Biochemist: The target is a bacterial transcription regulator, a PadR N-terminal domain-containing protein: MDIQVPTVVLDGTVLSILSKEDTYGYVITKTVQEHLNISESTMYPVLRRLKKNNYLTNYDEPFEGRIRRYYHITDEGVARLAEIRTAWSDFDKSVNALLEGE

The starting antibody Fv, numbered sequentially along its heavy (HC) and light (LC) chains, is: VH: EVQLVESGGGLVKPGGSLRLSCAASGFTFSKYIMHWVRQTPEKRLEWVATIFPKGKFTYFPDSVKGRFTISRDNAKNSLYLQMNSLRAEDTAVYYCARMDIDDDIGYVIGIGVWGQGTTVTVSS VL: DIVMTQTPLSLSVTPGQPASISCKSSQRLVDEFGYNHLNWYLQKPGQSPQLLIYYASKRASGVPDRFSGSGSGTDFTLKISRVEAEDVGVYYCMQTFSVFLTFGGGTKVEIK

Computed backbone of the complex, before any changes:
């Protein structure tokens, strides 16, 4: 049984990954896929939306003799992540109260 | 329209110097990795310089390392190649080139935009 | 340096017939995620090179589907299913695995 992941939660997972370390789109997608049943075609629009809304920027740098396009979380992205974490905490509490019978 | 226009080619004696320019238009120049690629009279393609968007990282093959310098002026949308201690084997058509990278996965696509080239002839 | 070796050096093809070009690299161009960092370029007479294929098999925008790329690791092939007059020129492979870009020696394709 799969629970469908809301768009705002996917945004939060990407921002959370980037809040810890700059990385590139393939690694972000693979990291989410290790925890959630999400396709690549679902993940790439998330990156584009977050960049369009100025929650991410990108830059190109060498890494171990190769070229990579990295994503970096902006200050606006950090603030957005905090909002998402709060919204999720409230949602999680409400759902758990009902599922646990409290 | 995306364009790269090279200039500064010419005839120069061995041991001389020459500075190439590339004017970029139609795209956000400051966001792109740029290259110089040359084509010899024998029609072989040889990469000769790379500069990253901020100008912090540059790369050269051994054949030109120490003799060539690459620079950029992002405010003027311009790319430069300073060529010193020129040799006969540096005779070529020099292309300004824009690297494209895949936004989704973050890997290099390839050189998606080329200029028309400027000719450098190193001869006595 | 990653050495790129192309064969044949030249190719003469009757219009409408297929053509095939080989490119071999001195080291593997496939990364840990399965992407092959190999480009194909065409330089038509009097023009600058243009990108045809990236990731060994993906066509660049606007490139006709008669062009196809294949291969993995160190062995790569460009195929033209039906050669047309506008396909005349010199074809180059190039690796993008390393920041130190290297090209194959080129393959001249002619009609006849």
């Amino acid at each position: 049984m799969d629970i469908q992941v809301p768009t705002v939660v996917l945004d939060g997972t990407v921002l959370s990954i980037l809040s810890k370390e700059d990385t590139y789109g393939y690694v972000i997608t693979k990291t989410v896929q290790e925890h959630l049943n999400i396709s690549e075609s679902t993940m790439y629009p998330v990156l584009r939306r977050l960049k369009k809304n100025n929650y991410l920027t990108n830059y190109d740098e060498p890494f171990e003799g190769r070229i990579r396009r990295y994503y970096h979380i902006t200050d606006e992205g950090v603030a957005r992540l905090a909002e998402i974490r709060t919204a999720w905490s409230d949602f999680d509490k409400s759902v758990n109260a009902l599922l646990e019978g409290e | 329209e995306v364009q790269l226009v090279e200039s500064g080619g010419g005839l120069v004696k061995p041991g001389g110097s020459l500075r190439l320019s590339c004017a970029a238009s139609g795209f956000t120049f400051s966001k792109y990795i740029m290259h110089w690629v040359r084509q010899t009279p024998e029609k072989r393609l040889e990469w000769v310089a790379t500069i990253f968007p901020k100008g912090k990282f540059t790369y050269f093959p051994d054949s030109v390392k120490g003799r060539f310098t690459i620079s950029r002026d992002n405010a003027k949308n311009s790319l430069y190649l300073q060529m010193n201690s020129l040799r006969a084997e540096d005779t070529a058509v020099y292309y300004c080139a824009r690297m494209d990278i895949d936004d989704d996965i973050g890997y290099v696509i390839g050189i998606g935009v080329w200029g028309q080239g400027t000719t450098v002839t190193v001869s006595s | 340096d990653i050495v790129m070796t192309q064969t044949p050096l030249s190719l003469s093809v009757t219009p409408g017939q297929p053509a095939s070009i080989s490119c071999k690299s001195s080291q593997r161009l496939v990364d840990e995620f399965g992407y092959n960092h190999l480009n194909w370029y065409l330089q038509k007479p009097g023009q600058s090179p243009q990108l045809l294929i990236y990731y060994a098999s993906k066509r660049a925008s606007g490139v006709p589907d008669r062009f196809s790329g294949s291969g993995s690791g160190t062995d790569f092939t460009l195929k033209i299913s039906r050669v047309e007059a506008e396909d005349v020129g010199v074809y180059y492979c190039m690796q993008t695995f390393s920041v130190f870009l290297t090209f194959g020696g080129g393959t001249k394709v002619e009609i006849k």

Structural biologist: The structures are predictions, and every change in binding is computed from them rather than measured.

Biochemist: What does HC K31Q, in CDR-H1, do?

Structural biologist: Computed binding goes up, and this mutant becomes the running best. The lysine only grazes target D60 and R69, and the glutamine just brushes D60. Removing a positive charge near R69 may ease repulsion, though such faint contacts explain little.

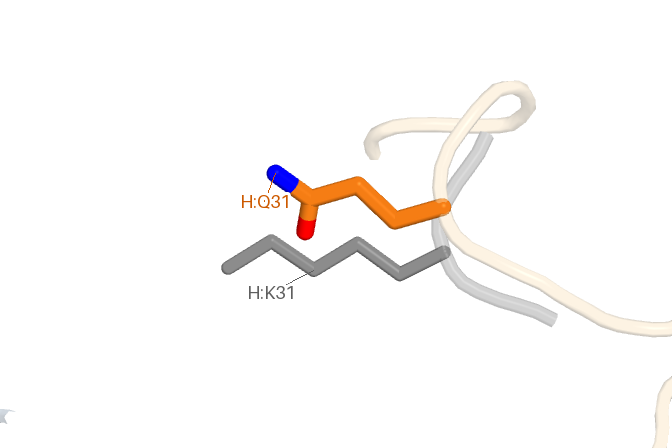
HC K31Q has no target residue close enough to draw; close-ups show old side chains in gray, new ones in orange and target residues in blue. Each close-up shows one of several predicted models, with close polar atoms joined by dashes; the text counts only contacts that most of the models share.

Biochemist: And LC V99D, in CDR-L3?

Structural biologist: It ranks lower. The backbone hydrogen bond to target G65 survives, but the valine's packing against R66 and I67 is lost. Even beside an arginine, this spot seems to suit a small nonpolar group better than a carboxylate.

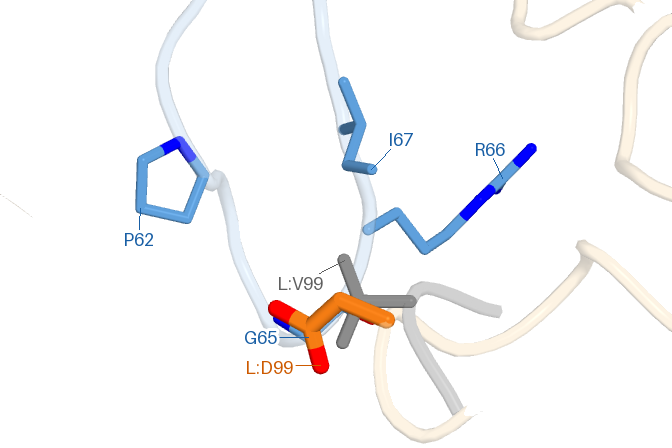
LC V99D with target P62, G65, R66 and I67.

Biochemist: What about HC I105W + HC V108L, in CDR-H3?

Structural biologist: Computed binding is about level, so neither is kept. The tryptophan retains target Y44 and also reaches T29 and M43, while the leucine rests on I67 as the valine does. The added contact brings the pair no net benefit.

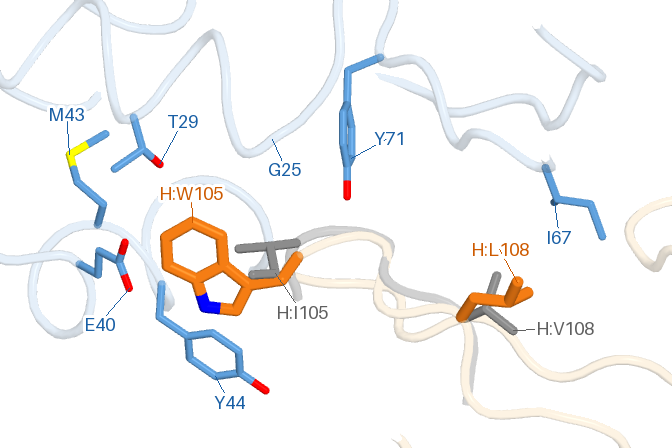
HC I105W + HC V108L with target T29, M43, Y44 and I67.

Biochemist: How does HC F52R + LC D31Q fare?

Structural biologist: It gives a large predicted loss, with no reliable placement on the target. In the running best, HC F52 in CDR-H2 lies against the target strand residues D60, E61, P62 and I67, and LC D31 in CDR-L1 forms a salt bridge with target R66. Losing the ring, the charge or both could be responsible.

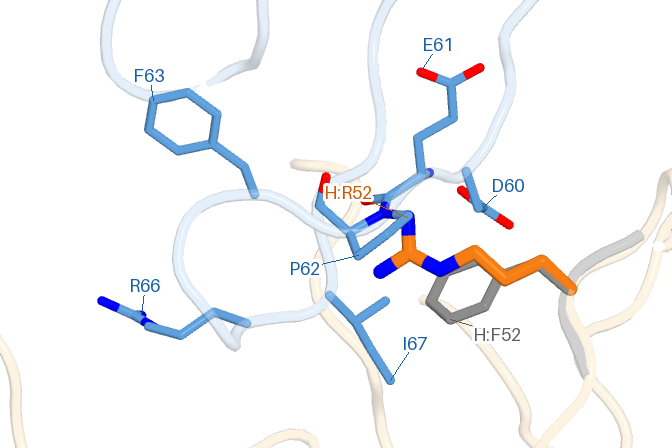
HC F52R, laid onto the earlier pose, with target D60, E61, P62 and I67.

Biochemist: And HC F52L + HC I101L?

Structural biologist: This mutant ranks about the same, and the running best stays. HC L52 holds target D60 and I67 but loses E61 and P62, while HC L101 in CDR-H3 holds R69 but loses D60. Nearby packing thins too, but new hydrogen bonds to target Y26, R69 and Y71 may compensate.

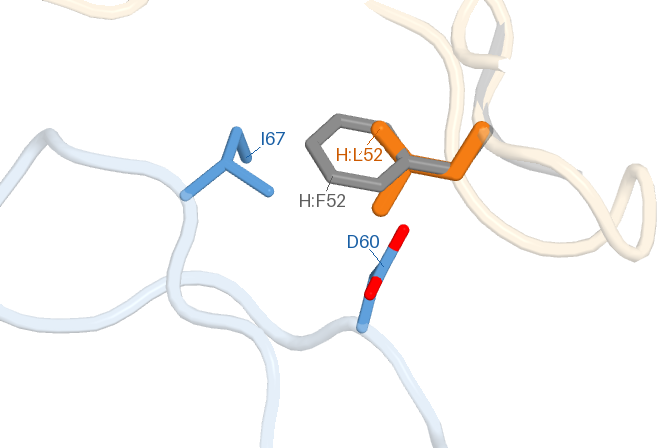
HC F52L with target D60 and I67, the old binder laid onto the new pose.

Biochemist: What comes of HC F57Y + HC I105V?

Structural biologist: There is little predicted change, and neither carries forward. Either ring at HC 57, in CDR-H2, covers target E61 and P62, and the smaller valine still meets Y44 on a target helix. Both mutations appear to preserve the existing packing.

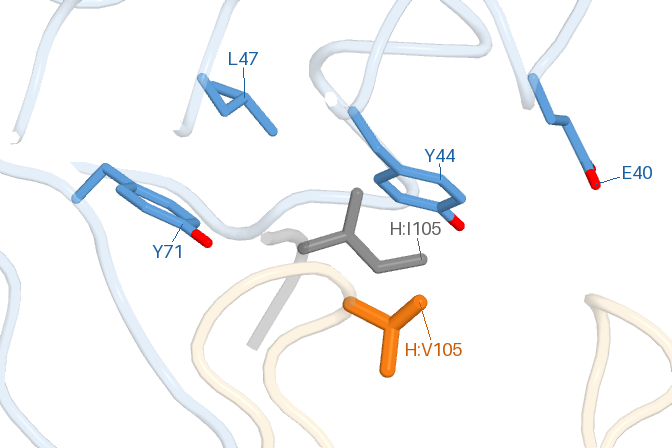
HC I105V with target E40, Y44, L47 and Y71.

Biochemist: What about HC I33M, in CDR-H1?

Structural biologist: Computed binding goes down. Isoleucine sits against target D60 and I67, whereas methionine keeps only I67. The stiffer, branched side chain probably fills this space better.

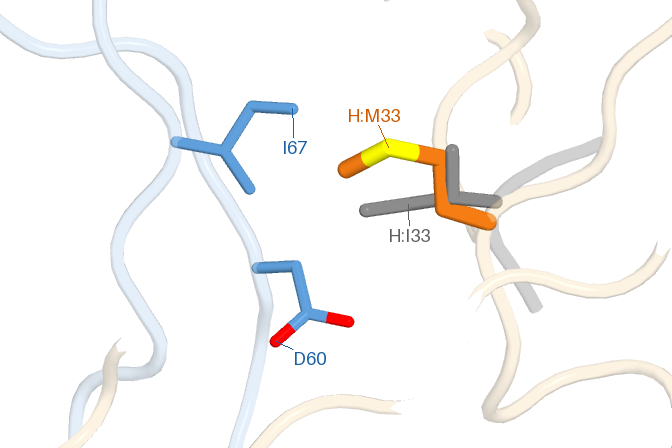
HC I33M with target D60 and I67.

Biochemist: And HC F52R + HC D103Y?

Structural biologist: It ranks far lower, and its binding orientation is uncertain. It gives up both the HC F52 ring and the carboxylate of HC D103, in CDR-H3, that pairs with target K51 and R69. Arginine at HC 52 is again a suspect, but its effect is not isolated.

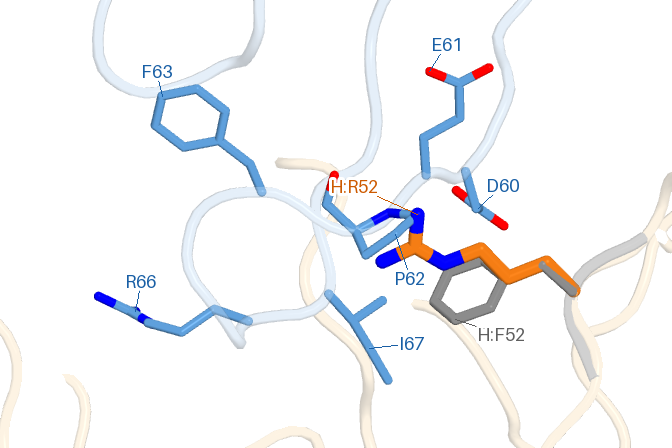
HC F52R, laid onto the earlier pose, near target D60, E61, P62 and I67.

Biochemist: What happens with HC F52W + HC G106R?

Structural biologist: Computed binding falls steeply, leaving no trustworthy complex to inspect. Tryptophan may be too bulky for the phenylalanine's site. HC G106 in CDR-H3 skims target R69 and Y71, so an arginine there could add crowding and charge repulsion.

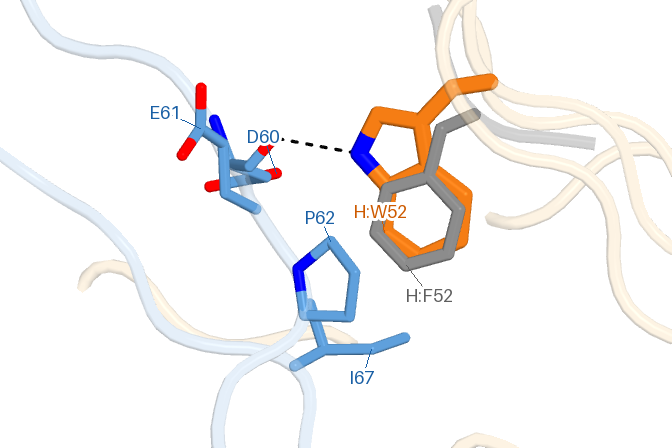
HC F52W with target D60, E61, P62 and I67.

Biochemist: And HC F52K + LC F33L?

Structural biologist: That is another large predicted loss without a dependable structure. A flexible, charged chain replaces the ring on the target strands, and CDR-L1 loses the ring that meets target Y24 and Y26. Their contributions cannot be separated.

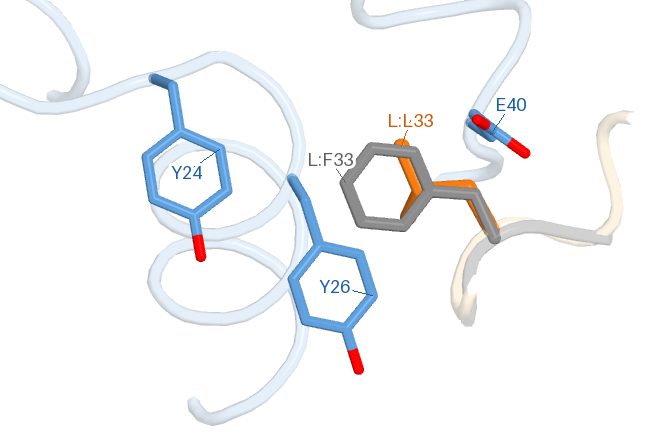
LC F33L, laid onto the earlier pose, with target Y24, Y26 and E40.

Biochemist: What does HC D103Q do?

Structural biologist: It ranks lower. The aspartate's salt bridges to target K51 and R69 give way to glancing contact with R69 and Y71. Glutamine is polar but neutral, so this single mutation suggests that the negative charge matters.

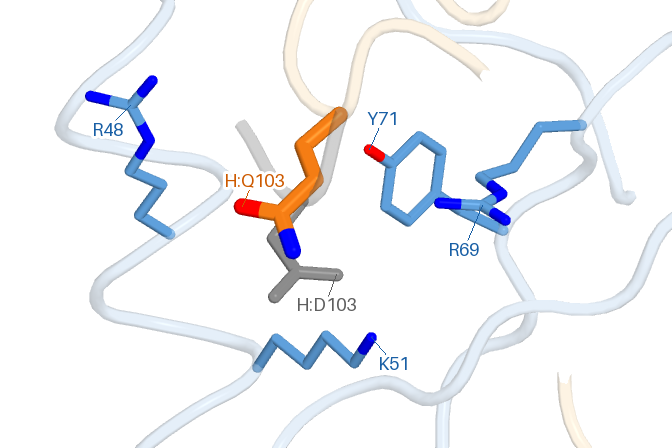
HC D103Q with target R48, K51, R69 and Y71.

Biochemist: How about HC I33Y + HC D102Y?

Structural biologist: Computed binding drops. HC Y33 keeps target I67 and hydrogen-bonds to D60, and HC Y102 in CDR-H3 meets target Y44, where the aspartate only grazes R69. However, the binder shifts: HC D103 gains contact with target Y44 and R48, while HC F52 and HC F57 leave E61 and HC I101 leaves D60. The new contacts may not repay the disturbed strand packing.

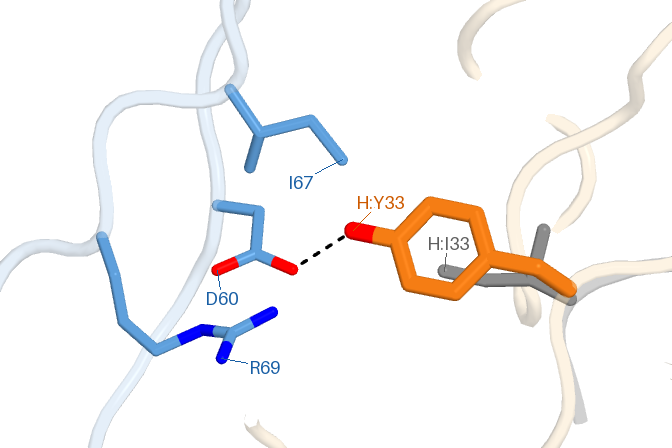
HC I33Y with target D60, I67 and R69, the old binder laid onto the new pose.

Biochemist: And HC Y107E + LC F97Y, in the two CDR3 loops?

Structural biologist: A predicted gain makes this the running best, with both joining HC K31Q. HC Y107 has no stable partner, and the glutamate comes just within reach of target R66. LC Y97 keeps the ring packing on R66 and adds a backbone hydrogen bond to it, although HC D103 loses its bridge to target K51. A more favorable setting for R66 is plausible, but neither mutation can take sole credit.

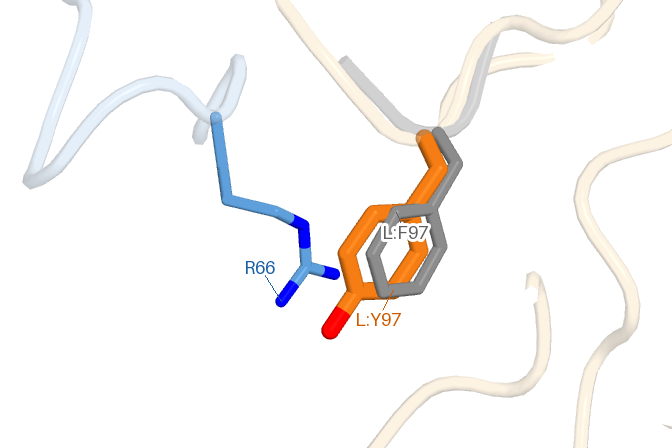
LC F97Y with target R66.

Biochemist: What about HC I33L?

Structural biologist: It ranks below the new running best. Leucine still touches target D60 and I67, and HC E107 even gains a salt bridge to R66, so the contacts do not explain the loss. As with methionine, isoleucine's particular shape may be what is missed.

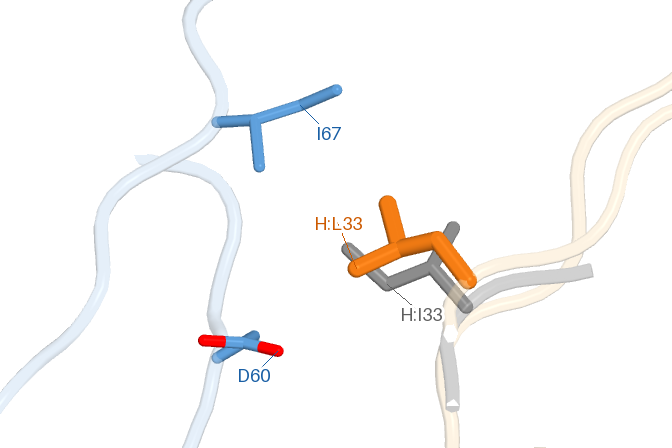
HC I33L with target D60 and I67.

Biochemist: How does HC F57I + LC V99L come out?

Structural biologist: As a predicted loss. HC I57 retains target P62 but loses E61, while LC L99 adds P62 and R66 to the valine's G65 and I67. LC Y35 also loses a hydrogen bond to target Y44. The missing flat ring or the bulkier leucine could be the cause.

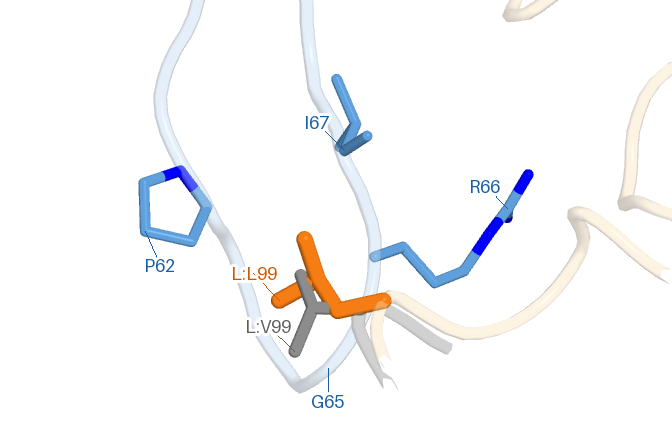
LC V99L with target P62, G65, R66 and I67.

Biochemist: And LC F33M + LC Y35F, in CDR-L1?

Structural biologist: Computed binding rises, and both enter the running best. LC F33 lies on target G25 and Y26, whereas methionine spans Y26, T29, E40 and Y44. LC F35 trades the tyrosine's hydrogen bond to Y44 for packing against it. Together, a flexible nonpolar chain and a plain ring seem to fit this helical surface better.

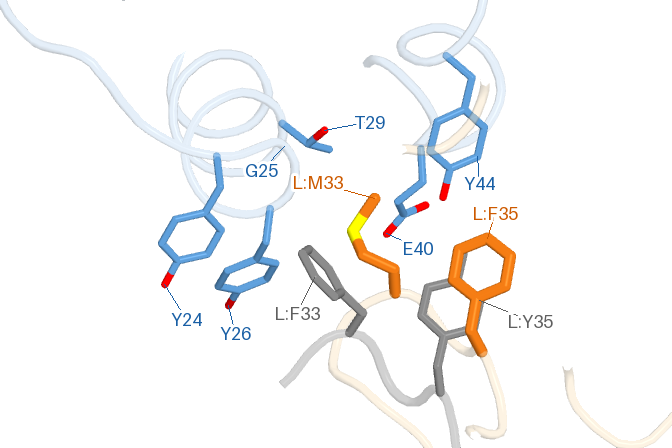
LC F33M + LC Y35F with target G25, Y26, T29, E40 and Y44.

Biochemist: What about HC I101W + HC I105M?

Structural biologist: This mutant ranks lower. Methionine keeps the contact with target Y44, and tryptophan extends beyond D60 and R69 to I67 and R68. HC I33 and HC V108 both lose target I67, suggesting that the large ring displaces useful neighbors.

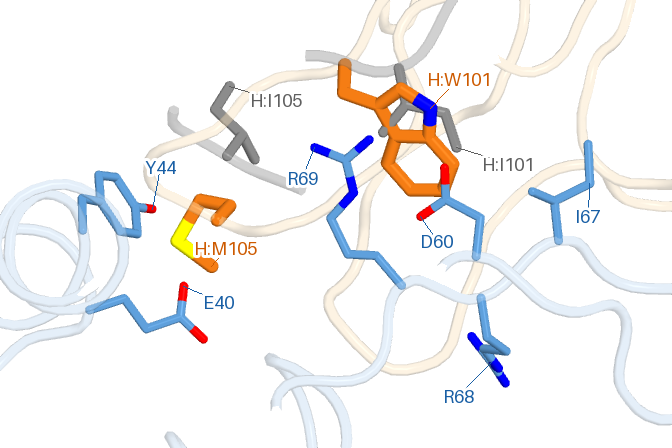
HC I101W + HC I105M with target Y44, D60, I67, R68 and R69.

Biochemist: And HC F52Y + LC E32V?

Structural biologist: Computed binding goes down. Tyrosine keeps the phenylalanine's partners, though HC I33 slips off target I67. In CDR-L1, valine retains target Y26 but cannot form the glutamate's salt bridges to R66 and R68. Those bridges are a likely cost, but the added hydroxyl may contribute.

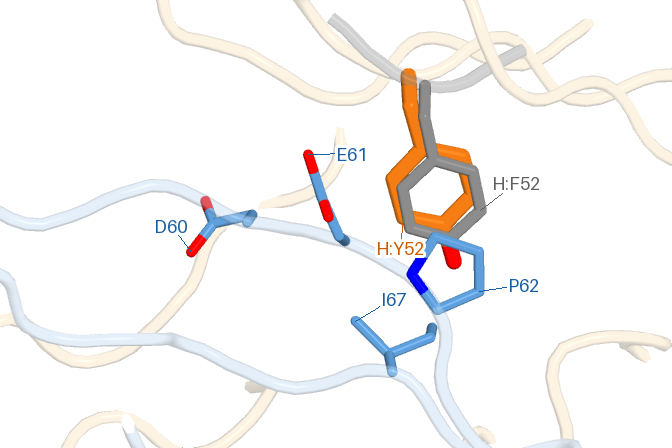
HC F52Y with target D60, E61, P62 and I67.

Biochemist: Which design is best overall?

Structural biologist: HC K31Q + HC Y107E + LC F33M + LC Y35F + LC F97Y ranks far higher than the start, with a confidently predicted interface. Its sequence is: VH: EVQLVESGGGLVKPGGSLRLSCAASGFTFSQYIMHWVRQTPEKRLEWVATIFPKGKFTYFPDSVKGRFTISRDNAKNSLYLQMNSLRAEDTAVYYCARMDIDDDIGEVIGIGVWGQGTTVTVSS VL: DIVMTQTPLSLSVTPGQPASISCKSSQRLVDEMGFNHLNWYLQKPGQSPQLLIYYASKRASGVPDRFSGSGSGTDFTLKISRVEAEDVGVYYCMQTYSVFLTFGGGTKVEIK

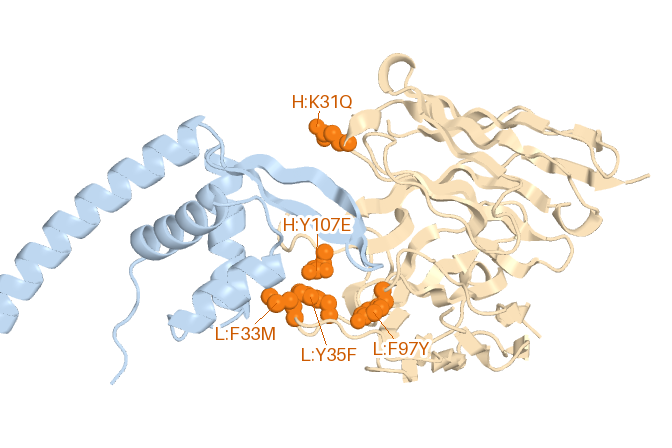
The final complex, with the target pale blue, the binder pale orange and side chains that differ from the start as orange spheres.

Biochemist: So what does this target want from a binder?

Structural biologist: The predictions favor closely fitted nonpolar packing on the target strands around D60, P62 and I67: isoleucine at HC 33, phenylalanine at HC 52, rings at HC 57 and HC 59, and modest aliphatic groups at HC 101 and HC 108. On the helical surface around target Y26 and Y44, they favor LC M33 together with LC F35, while HC 105 appears to tolerate different nonpolar sizes.

The target's basic residues are best met by acids, with HC D103 at K51 and R69, HC D104 at R48, and LC E32 at R66 and R68. Near target G65 and R66, the predictions prefer valine at LC 99, and LC Y97 paired with HC E107.

They argue against replacing HC I33, neutralizing HC D103 or putting aspartate at LC 99. Positive charge at HC 52 and tryptophan at HC 52 or HC 101 also look risky, though that evidence comes only from paired mutations. Extra contacts alone do not ensure a predicted gain, especially when they disturb the packing on the strands.